Target, the protein-arginine-phosphatase YwlE from Clostridiaceae: MKLLFVCTGNTCRSPMAQEIAKKVLAEKGIDAKVSSAGIYAFMGTSASENSLKVMEEIGLDLSNHMASLLDRKMLEENDIILTMTQGHKESIISSAPDFKDKIYTFGEYIGIGKDIIDPFGGSVDVYRSCRQQLEDYTYKLLEII

Starting minibinder: NRKFTFEELKIASQIFQSDGEEEGFKFLIDLVQHSDDPEVVRYMLAQLVRYYGEKEGFEELRKKLAKKDLTEEKKELARELIDKYERRAEERAQ

Backbone model:
């Protein structure tokens, strides 16, 4: 199974989601490939400083992350596309409507419906709250996949 | 409200990363001007300020942005981001 997490820039939310999901799914012995991309990513950009900090707090290392720009090939090659927000979902579907049946918000997919908070430009505490939300959602994801 | 194709976004990223300053600036400003998504606006302004301001100078960036047809909300956000990144650049130089 191939999972793709999507946010705006692939420097804050989706890199954290990617590494949290890799850890959590591996702990449960689930064979999944997890990746992330940004709708407006500047390719090769490092993860944000605050994302690095809050992920280090839970023993995960984003220092080698390089932002990837979402493209059609990624939509084709992944089984499930999980966006951070409804706005991300609508943006992708507007550009590539033939993939709509595999695109969900993370909150929608796990049955909560609530979007992931955008920490960009905020304090480290906002990033920590975002990370905690992603952790909570990833454990709920285990119940579905 | 303008939706951009994946190809347009790929080209913009490549131009900006190759130091095509004028074309990169023009494309990013077009995205900012025509987006009504606050998250996209904030992200794109931050990229413009981070990369363009540090290369071309923050005062030159202020002058260029003052000439653009941006809403007052977007102008205020741009000023906030410029001040933030200018302070960070000054702190690194110490």
């Amino acid at each position: 199974m191939k999972l793709l997490f999507v946010c705006t820039g692939n420097t804050c939310r989706s890199p954290m989601a990617q590494e949290i999901a890799k850890k959590v799914l591996a702990e449960k012995g689930i064979d999944a490939k997890v990746s992330s991309a940004g709708i407006y990513a500047f390719m090769g950009t490092s993860a944000s400083e605050n994302s690095l900090k809050v992920m280090e707090e839970i023993g995960l290392d984003l220092s080698n992350h390089m932002a990837s720009l979402l493209d059609r090939k990624m939509l084709e090659e992944n089984d499930i596309i999980l966006t951070m927000t409804q706005g991300h979902k609508e943006s992708i579907i507007s550009s590539a409507p033939d993939f709509k049946d595999k695109i969900y918000t993370f909150g929608e997919y796990i049955g909560i419906g609530k979007d992931i908070i955008d920490p960009f430009g905020g304090s480290v505490d906002v990033y920590r709250s975002c990370r905690q939300q992603l952790e909570d959602y990833t454990y709920k994801l285990l119940e579905i996949i | 409200n303008r939706k951009f194709t994946f190809e347009e976004l790929k080209i913009a990223s490549q131009i900006f990363q190759s130091d095509g300053e004028e074309e990169g600036f023009k494309f990013l400003i077009d995205l900012v001007q025509h987006s009504d998504d606050p998250e996209v606006v904030r992200y794109m302004l931050a990229q413009l300020v981070r990369y363009y301001g540090e290369k071309e100078g923050f005062e030159e960036l202020r002058k260029k942005l003052a000439k653009k047809d941006l809403t007052e909300e977007k102008k205020e956000l741009a000023r906030e981001l410029i001040d933030k990144y200018e302070r960070r650049a000054e702190e690194r130089a110490q």

The site combines a target loop carrying Y40, F42 and M43, a polar patch around T8, R13 and H88 with F120 nearby, and a surface running from L69 to A96. The binder meets it mainly through its first and third helices. Every structure and binding change here is a computational prediction, not an observation. Each step alters the running best, initially the starting design.

Problem: Evaluate how S13I and Q17M affect this binder compared with the running best.

Solution: The variant probably underperforms it. Binder S13 and Q17, in the first helix, hydrogen-bond to the backbone of target M43, which neither hydrophobic replacement can do with its side chain. No reliable bound structure emerges, and the step cannot separate the changes. Both are dropped.

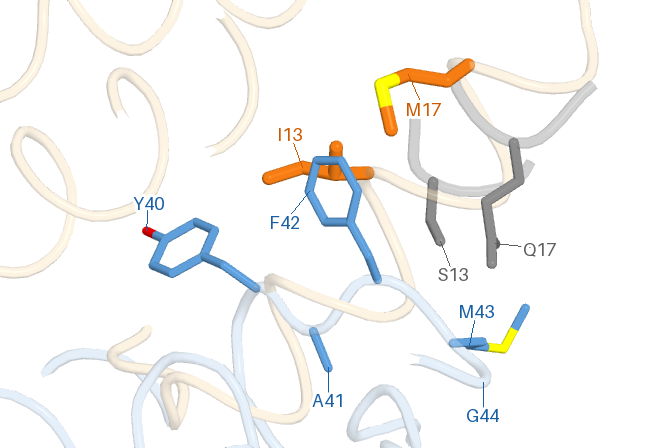
S13I and Q17M, overlaid on the earlier pose near target Y40, F42 and M43, with old side chains gray, new ones orange and target residues blue. Throughout, dashed lines are the polar contacts of just the one model drawn; the text follows the consensus of the predictions, so the two can differ.

Problem: Choose one label for K3Q, F6R, S13G and Y43F together: beneficial, detrimental, or neutral.

Solution: Detrimental, by prediction, so none is kept. The model cannot place this variant with confidence. In the running best, binder K3 touches target S94, binder S13 bonds to target M43, and binder Y43 lies against target T8, G9, Y40 and F120. Binder F6, in the first helix, rests among target L70, L75, S95 and A96. Putting a charge in that largely nonpolar patch is a plausible cost, though unproven.

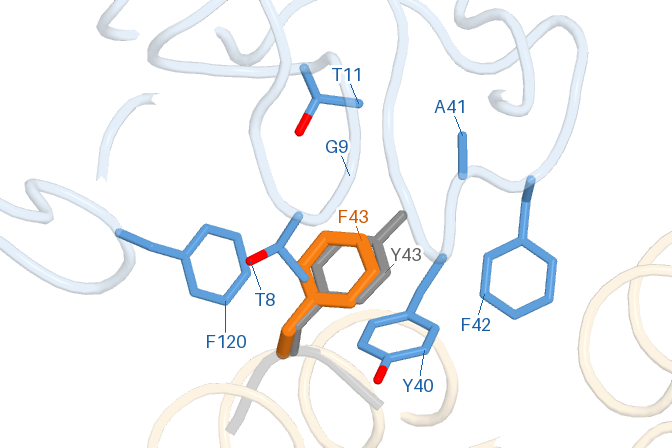
Y43F beside target T8, G9, Y40 and F120.

Problem: Is Q17M with Y43F harmful or helpful?

Solution: Harmful, the model suggests, and it finds no dependable pose. Binder position 17 gives up the amide that bonds to target M43, while position 43, in the third helix, loses only a hydroxyl. Q17M also appeared in the first step, making it the likelier cause. The pair is discarded.

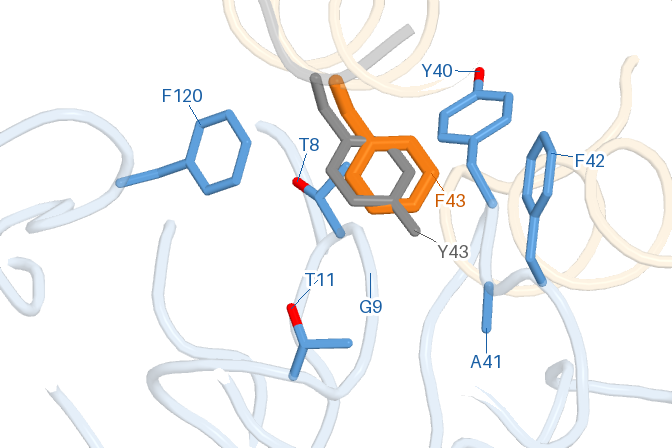
Y43F, overlaid on the earlier pose near target T8, G9, Y40 and F120.

Problem: Evaluate how L9I and S13I affect the binder.

Solution: The variant probably outperforms the running best by a wide margin, and replaces it. In the first helix, binder I9 keeps leucine's contact with target Y40 but leaves I39. Binder I13 trades serine's hydrogen bond for contact with target Y40 and F42, and binder Q17 and L31 join in around those rings. Covering aromatic surface plausibly outweighs the lost bond, although neither change is tested alone.

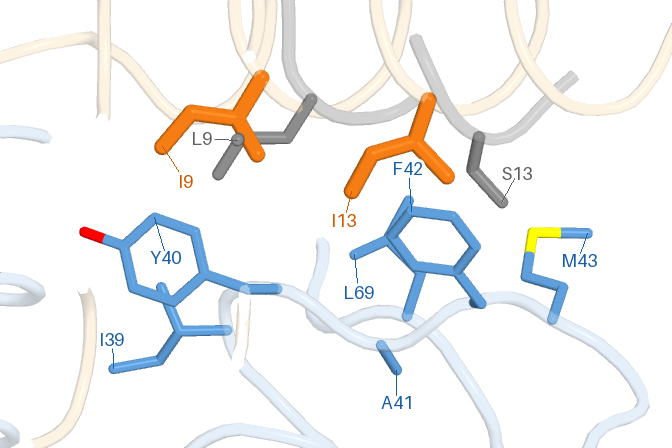
L9I and S13I beside target I39, Y40, F42 and M43.

Problem: Choose a label for E39R with R50K: beneficial, detrimental, or neutral.

Solution: Strongly detrimental in the prediction, with no trustworthy pose, so both are dropped. Binder E39, in the third helix, forms a salt bridge with target R13 and hydrogen bonds with T8 and H88. Despite the nearby acidic target D118, this patch seems to prefer a negative charge. Binder R50 has no steady contact, so the charge reversal is the likelier cause.

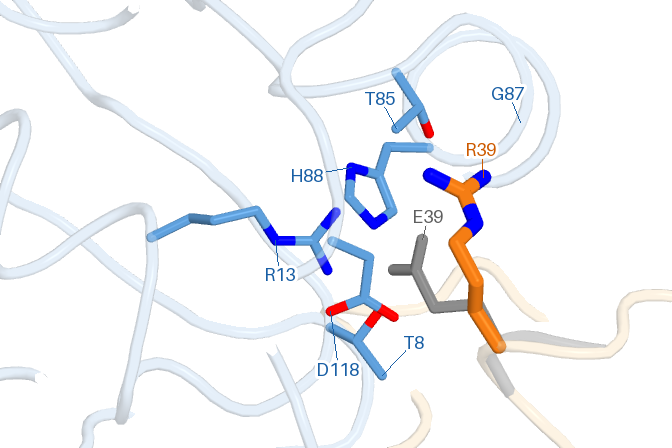
E39R, overlaid on the earlier pose among target T8, R13, H88 and D118.

Problem: Is K10R harmful or helpful?

Solution: Helpful, according to the model, and it is carried forward. Binder K10, in the first helix, touches target L69, whereas arginine also reaches D71. Its broad, positively charged tip probably suits that acidic neighbor. Binder F6 also shifts its contact from target L70 to D71.

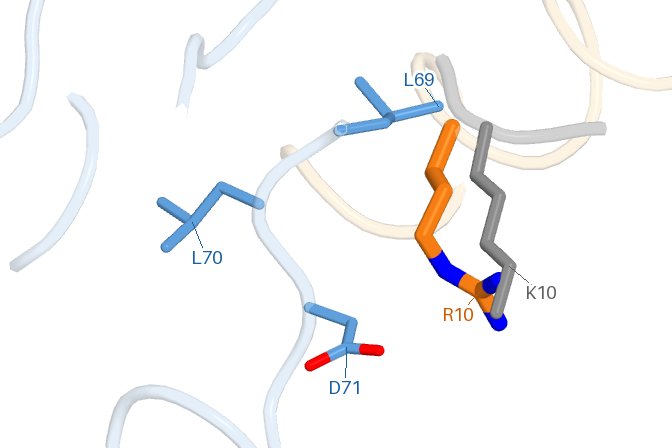
K10R beside target L69, L70 and D71.

Problem: Evaluate Y51Q against the running best.

Solution: It probably matches the running best, which stays. Tyrosine and glutamine at binder position 51 both lean on target F42, so an aromatic ring seems unnecessary there.

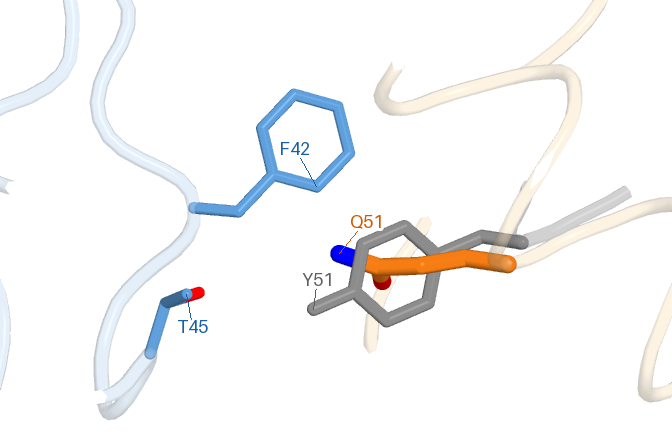
Y51Q near target F42 and T45.

Problem: Are I9A, R10N, Y43E and Q47E together beneficial, detrimental, or neutral?

Solution: Strongly detrimental, the model predicts, and none is retained. Alanine shortens the binder side chain touching target Y40, and asparagine removes the positive charge beside target D71. In the third helix, glutamates replace binder Y43 and Q47, putting charges near target Y40, F42 and F120. Any of these could hurt, and without a reliable structure they cannot be told apart.

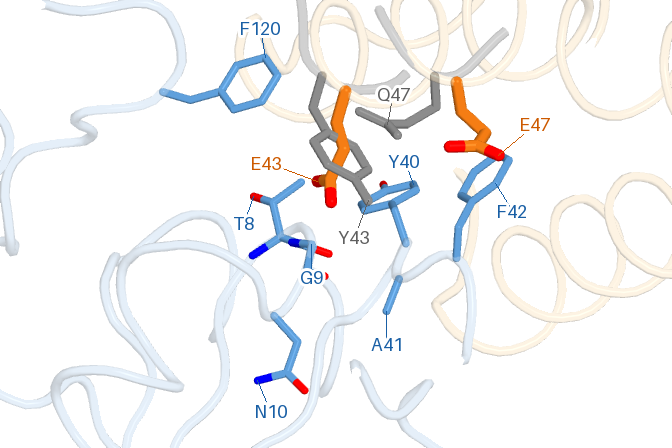
Y43E and Q47E, overlaid on the earlier pose near target T8, Y40, F42 and F120.

Problem: Is K3V with V40A harmful or helpful?

Solution: Very harmful, by prediction, leaving the binder's placement uncertain. Binder K3, in the N-terminal loop, has no steady contact at this stage. Binder V40, in the third helix, sits against target Y40, so shrinking it may leave a gap beside that ring. The pair is set aside.

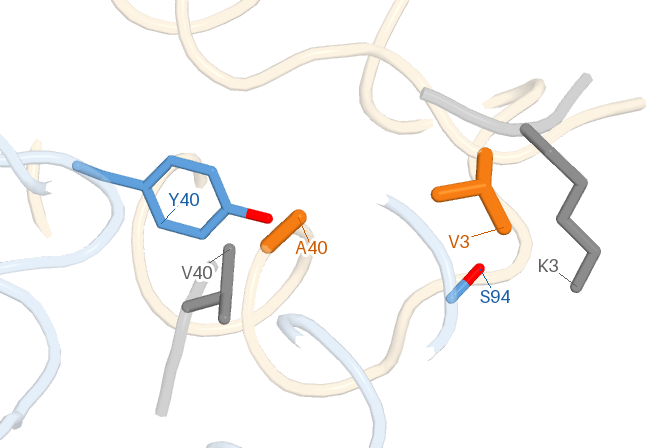
V40A and K3V with target Y40 and S94.

Problem: Evaluate how K3V and Y51R affect the binder.

Solution: The variant probably outperforms the running best, and both changes stay. Binder V3 only grazes target S94. Binder R51 keeps tyrosine's contact with target F42 and adds a hydrogen bond to T45, a plausible use of arginine's reach. Binder Y43 also gains target F42 and a bond to the Y40 backbone. Since K3V is tolerated here, V40A looks responsible for the previous loss.

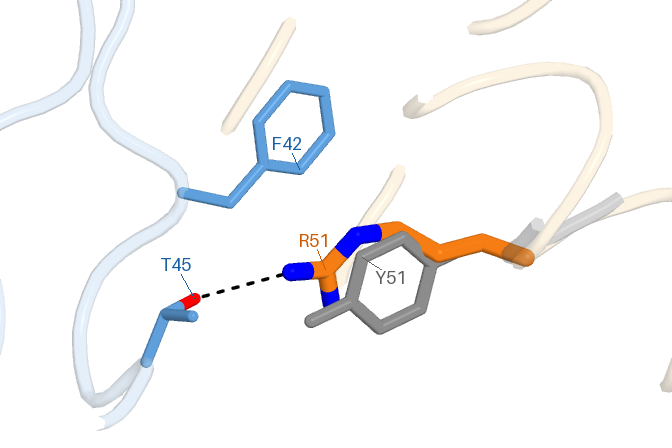
Y51R beside target F42 and T45.

Problem: Choose a label for S35I with Y43F: beneficial, detrimental, or neutral.

Solution: Neutral, as modelled, so neither is adopted. Binder I35, in a loop, reaches target Y40 where serine had no steady contact, but binder L31 loses that ring. Binder F43 gives up the bond to the target Y40 backbone while picking up F120. These gains and losses may cancel.

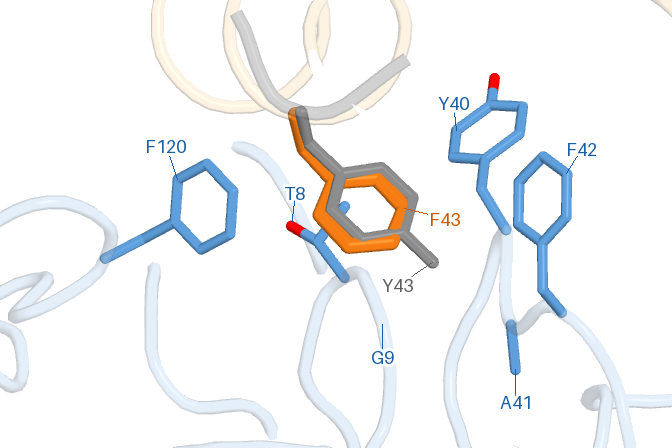
Y43F among target T8, G9, Y40, F42 and F120.

Problem: Is the combination of I11E, L31I, S35I and E76A harmful or helpful?

Solution: Helpful, the prediction says, and it becomes the running best. Binder I31, in the second helix, holds leucine's contact with target Y40, and I35 joins it. Binder positions 11 and 76 have no steady target contact before or after. Binder R10 now forms a salt bridge with target D71 and bonds to the L69 backbone, while binder Y43 lets go of target Y40. Nonpolar cover for that ring may help, but no single change can take the credit.

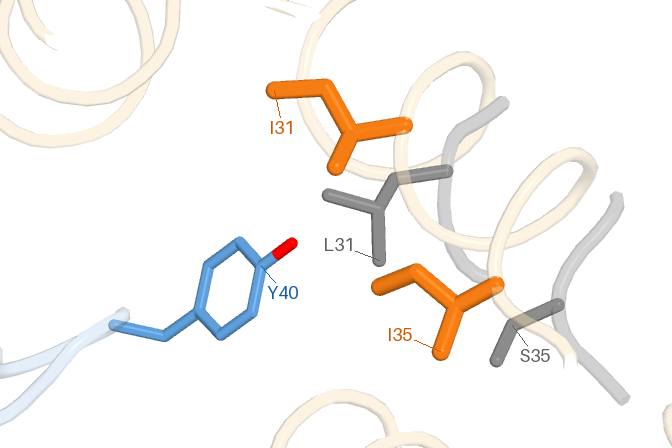
L31I and S35I around target Y40.

Problem: Evaluate Q17M and M44I against the running best.

Solution: The variant probably underperforms it badly, and is dropped. Binder M17 still touches target F42 but cannot make glutamine's bond to the M43 backbone. In the third helix, the shorter, branched I44 loses methionine's contact with target Y40. The binder shifts, breaking the bond between its F4 backbone and target S95. Either change could have loosened it.

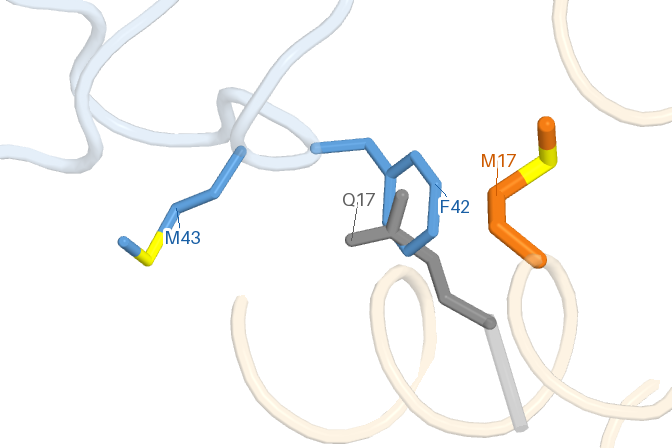
Q17M beside target F42 and M43.

Problem: Is I13Y with Y43N beneficial, detrimental, or neutral?

Solution: Strongly detrimental in the model, so neither stays. Binder Y13 keeps isoleucine's contacts, adding target A41 and a bond to the Y40 backbone. The small, polar binder N43 retains only target T8, losing G9, F42 and F120. Removing the ring at 43 is a likely cost, though the bulkier Y13 may also crowd its neighbors, as binder Q14 and Q17 lose contacts.

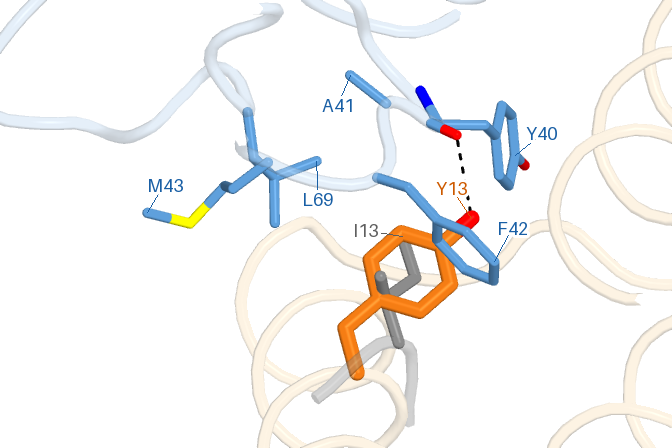
I13Y beside target Y40, A41, F42, M43 and L69.

Problem: Are I13V, R42Y, Y43F and R51L together harmful or helpful?

Solution: Very harmful, the model predicts, and all are discarded. The smaller binder V13 keeps target F42 but loses Y40 and L69, while binder L51 cannot bond to target T45. Binder Y42 meets target F120 and G121, where arginine only brushed F120, and binder F43 adds target Y40. The losses at 13 and 51 seem to outweigh these gains.

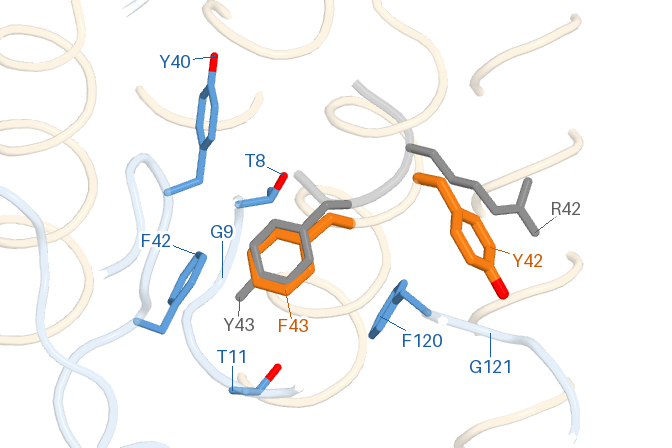
Y43F and R42Y near target Y40, F42, F120 and G121.

Problem: Evaluate how K26R and Y43F affect the binder.

Solution: The variant probably matches the running best, which stays. Binder position 26, in the second helix, makes no steady contact either way. Binder F43 keeps tyrosine's contacts and adds target Y40, suggesting that the ring matters more than its hydroxyl.

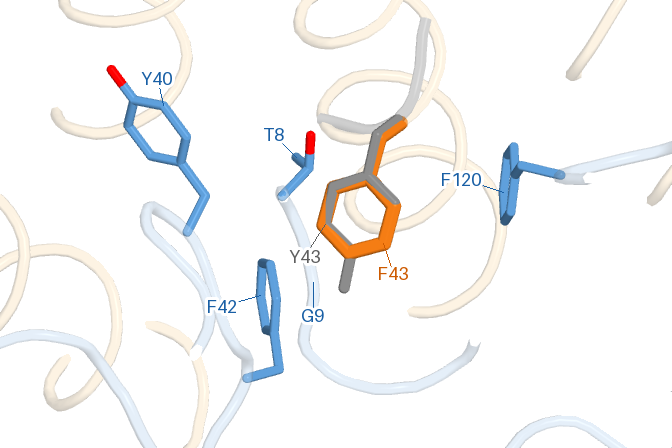
Y43F beside target T8, G9, Y40, F42 and F120.

Problem: Choose a label for Q17Y with A46T: beneficial, detrimental, or neutral.

Solution: Detrimental, by prediction, so both are dropped. Binder Y17 lies against target F42 without glutamine's bond to M43, and binder T46 touches target F120 as alanine did. Binder R10 also loses its bond to target L69. Every variant replacing Q17 has done worse, which points to its amide, although other changes always came along.

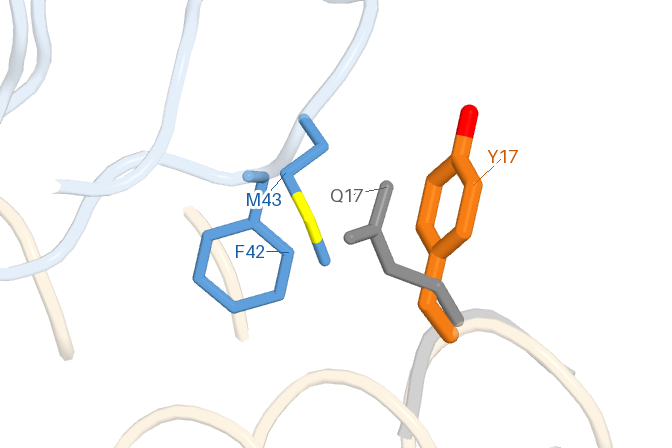
Q17Y near target F42 and M43.

Problem: Is V3P with F27L harmful or helpful?

Solution: Neither, the model suggests, and the running best stays. Proline touches target S94 from the binder's N-terminal loop just as valine does, and binder position 27 has no steady target contact with either side chain.

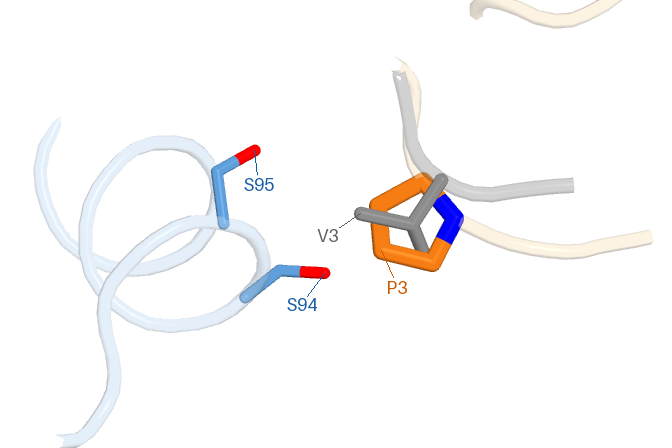
V3P beside target S94 and S95.

The best design overall carries K3V, L9I, K10R, I11E, S13I, L31I, S35I, Y51R and E76A. It has a confidently modelled interface and is predicted to bind far better than the start.

Final sequence: NRVFTFEEIREAIQIFQSDGEEEGFKFLIDIVQHIDDPEVVRYMLAQLVRRYGEKEGFEELRKKLAKKDLTEEKKALARELIDKYERRAEERAQ

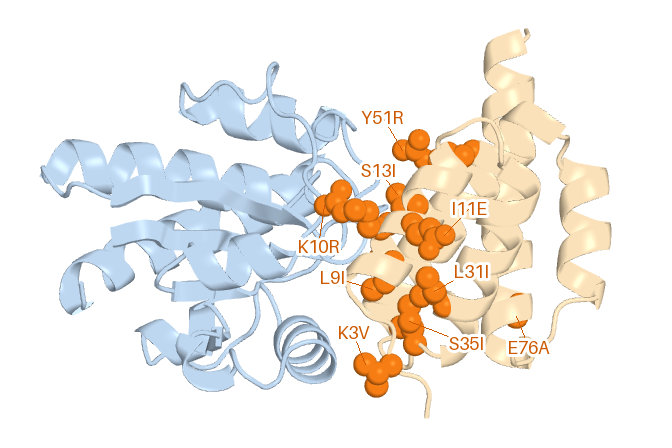
The final complex, with the target pale blue, the binder pale orange and side chains that differ from the start as orange spheres.

The predictions favor a binder that surrounds target Y40 and F42 with nonpolar side chains: isoleucines at binder positions 9, 13, 31 and 35, supported by V40 and M44. They favor a tyrosine or phenylalanine ring at binder position 43, between target F42 and F120, and retain binder F6 against the patch around target L70 and L75.

Around this core, they favor matched polar partners: binder E39 for target R13, T8 and H88, binder Q17 for the target M43 backbone, binder R10 for target D71, and binder R51 for target T45. Judging from changes made in combination, they disfavor a positive charge at binder position 39, losing the amide at 17, replacing the ring at 43 with a polar side chain, and shrinking the residues that cover target Y40.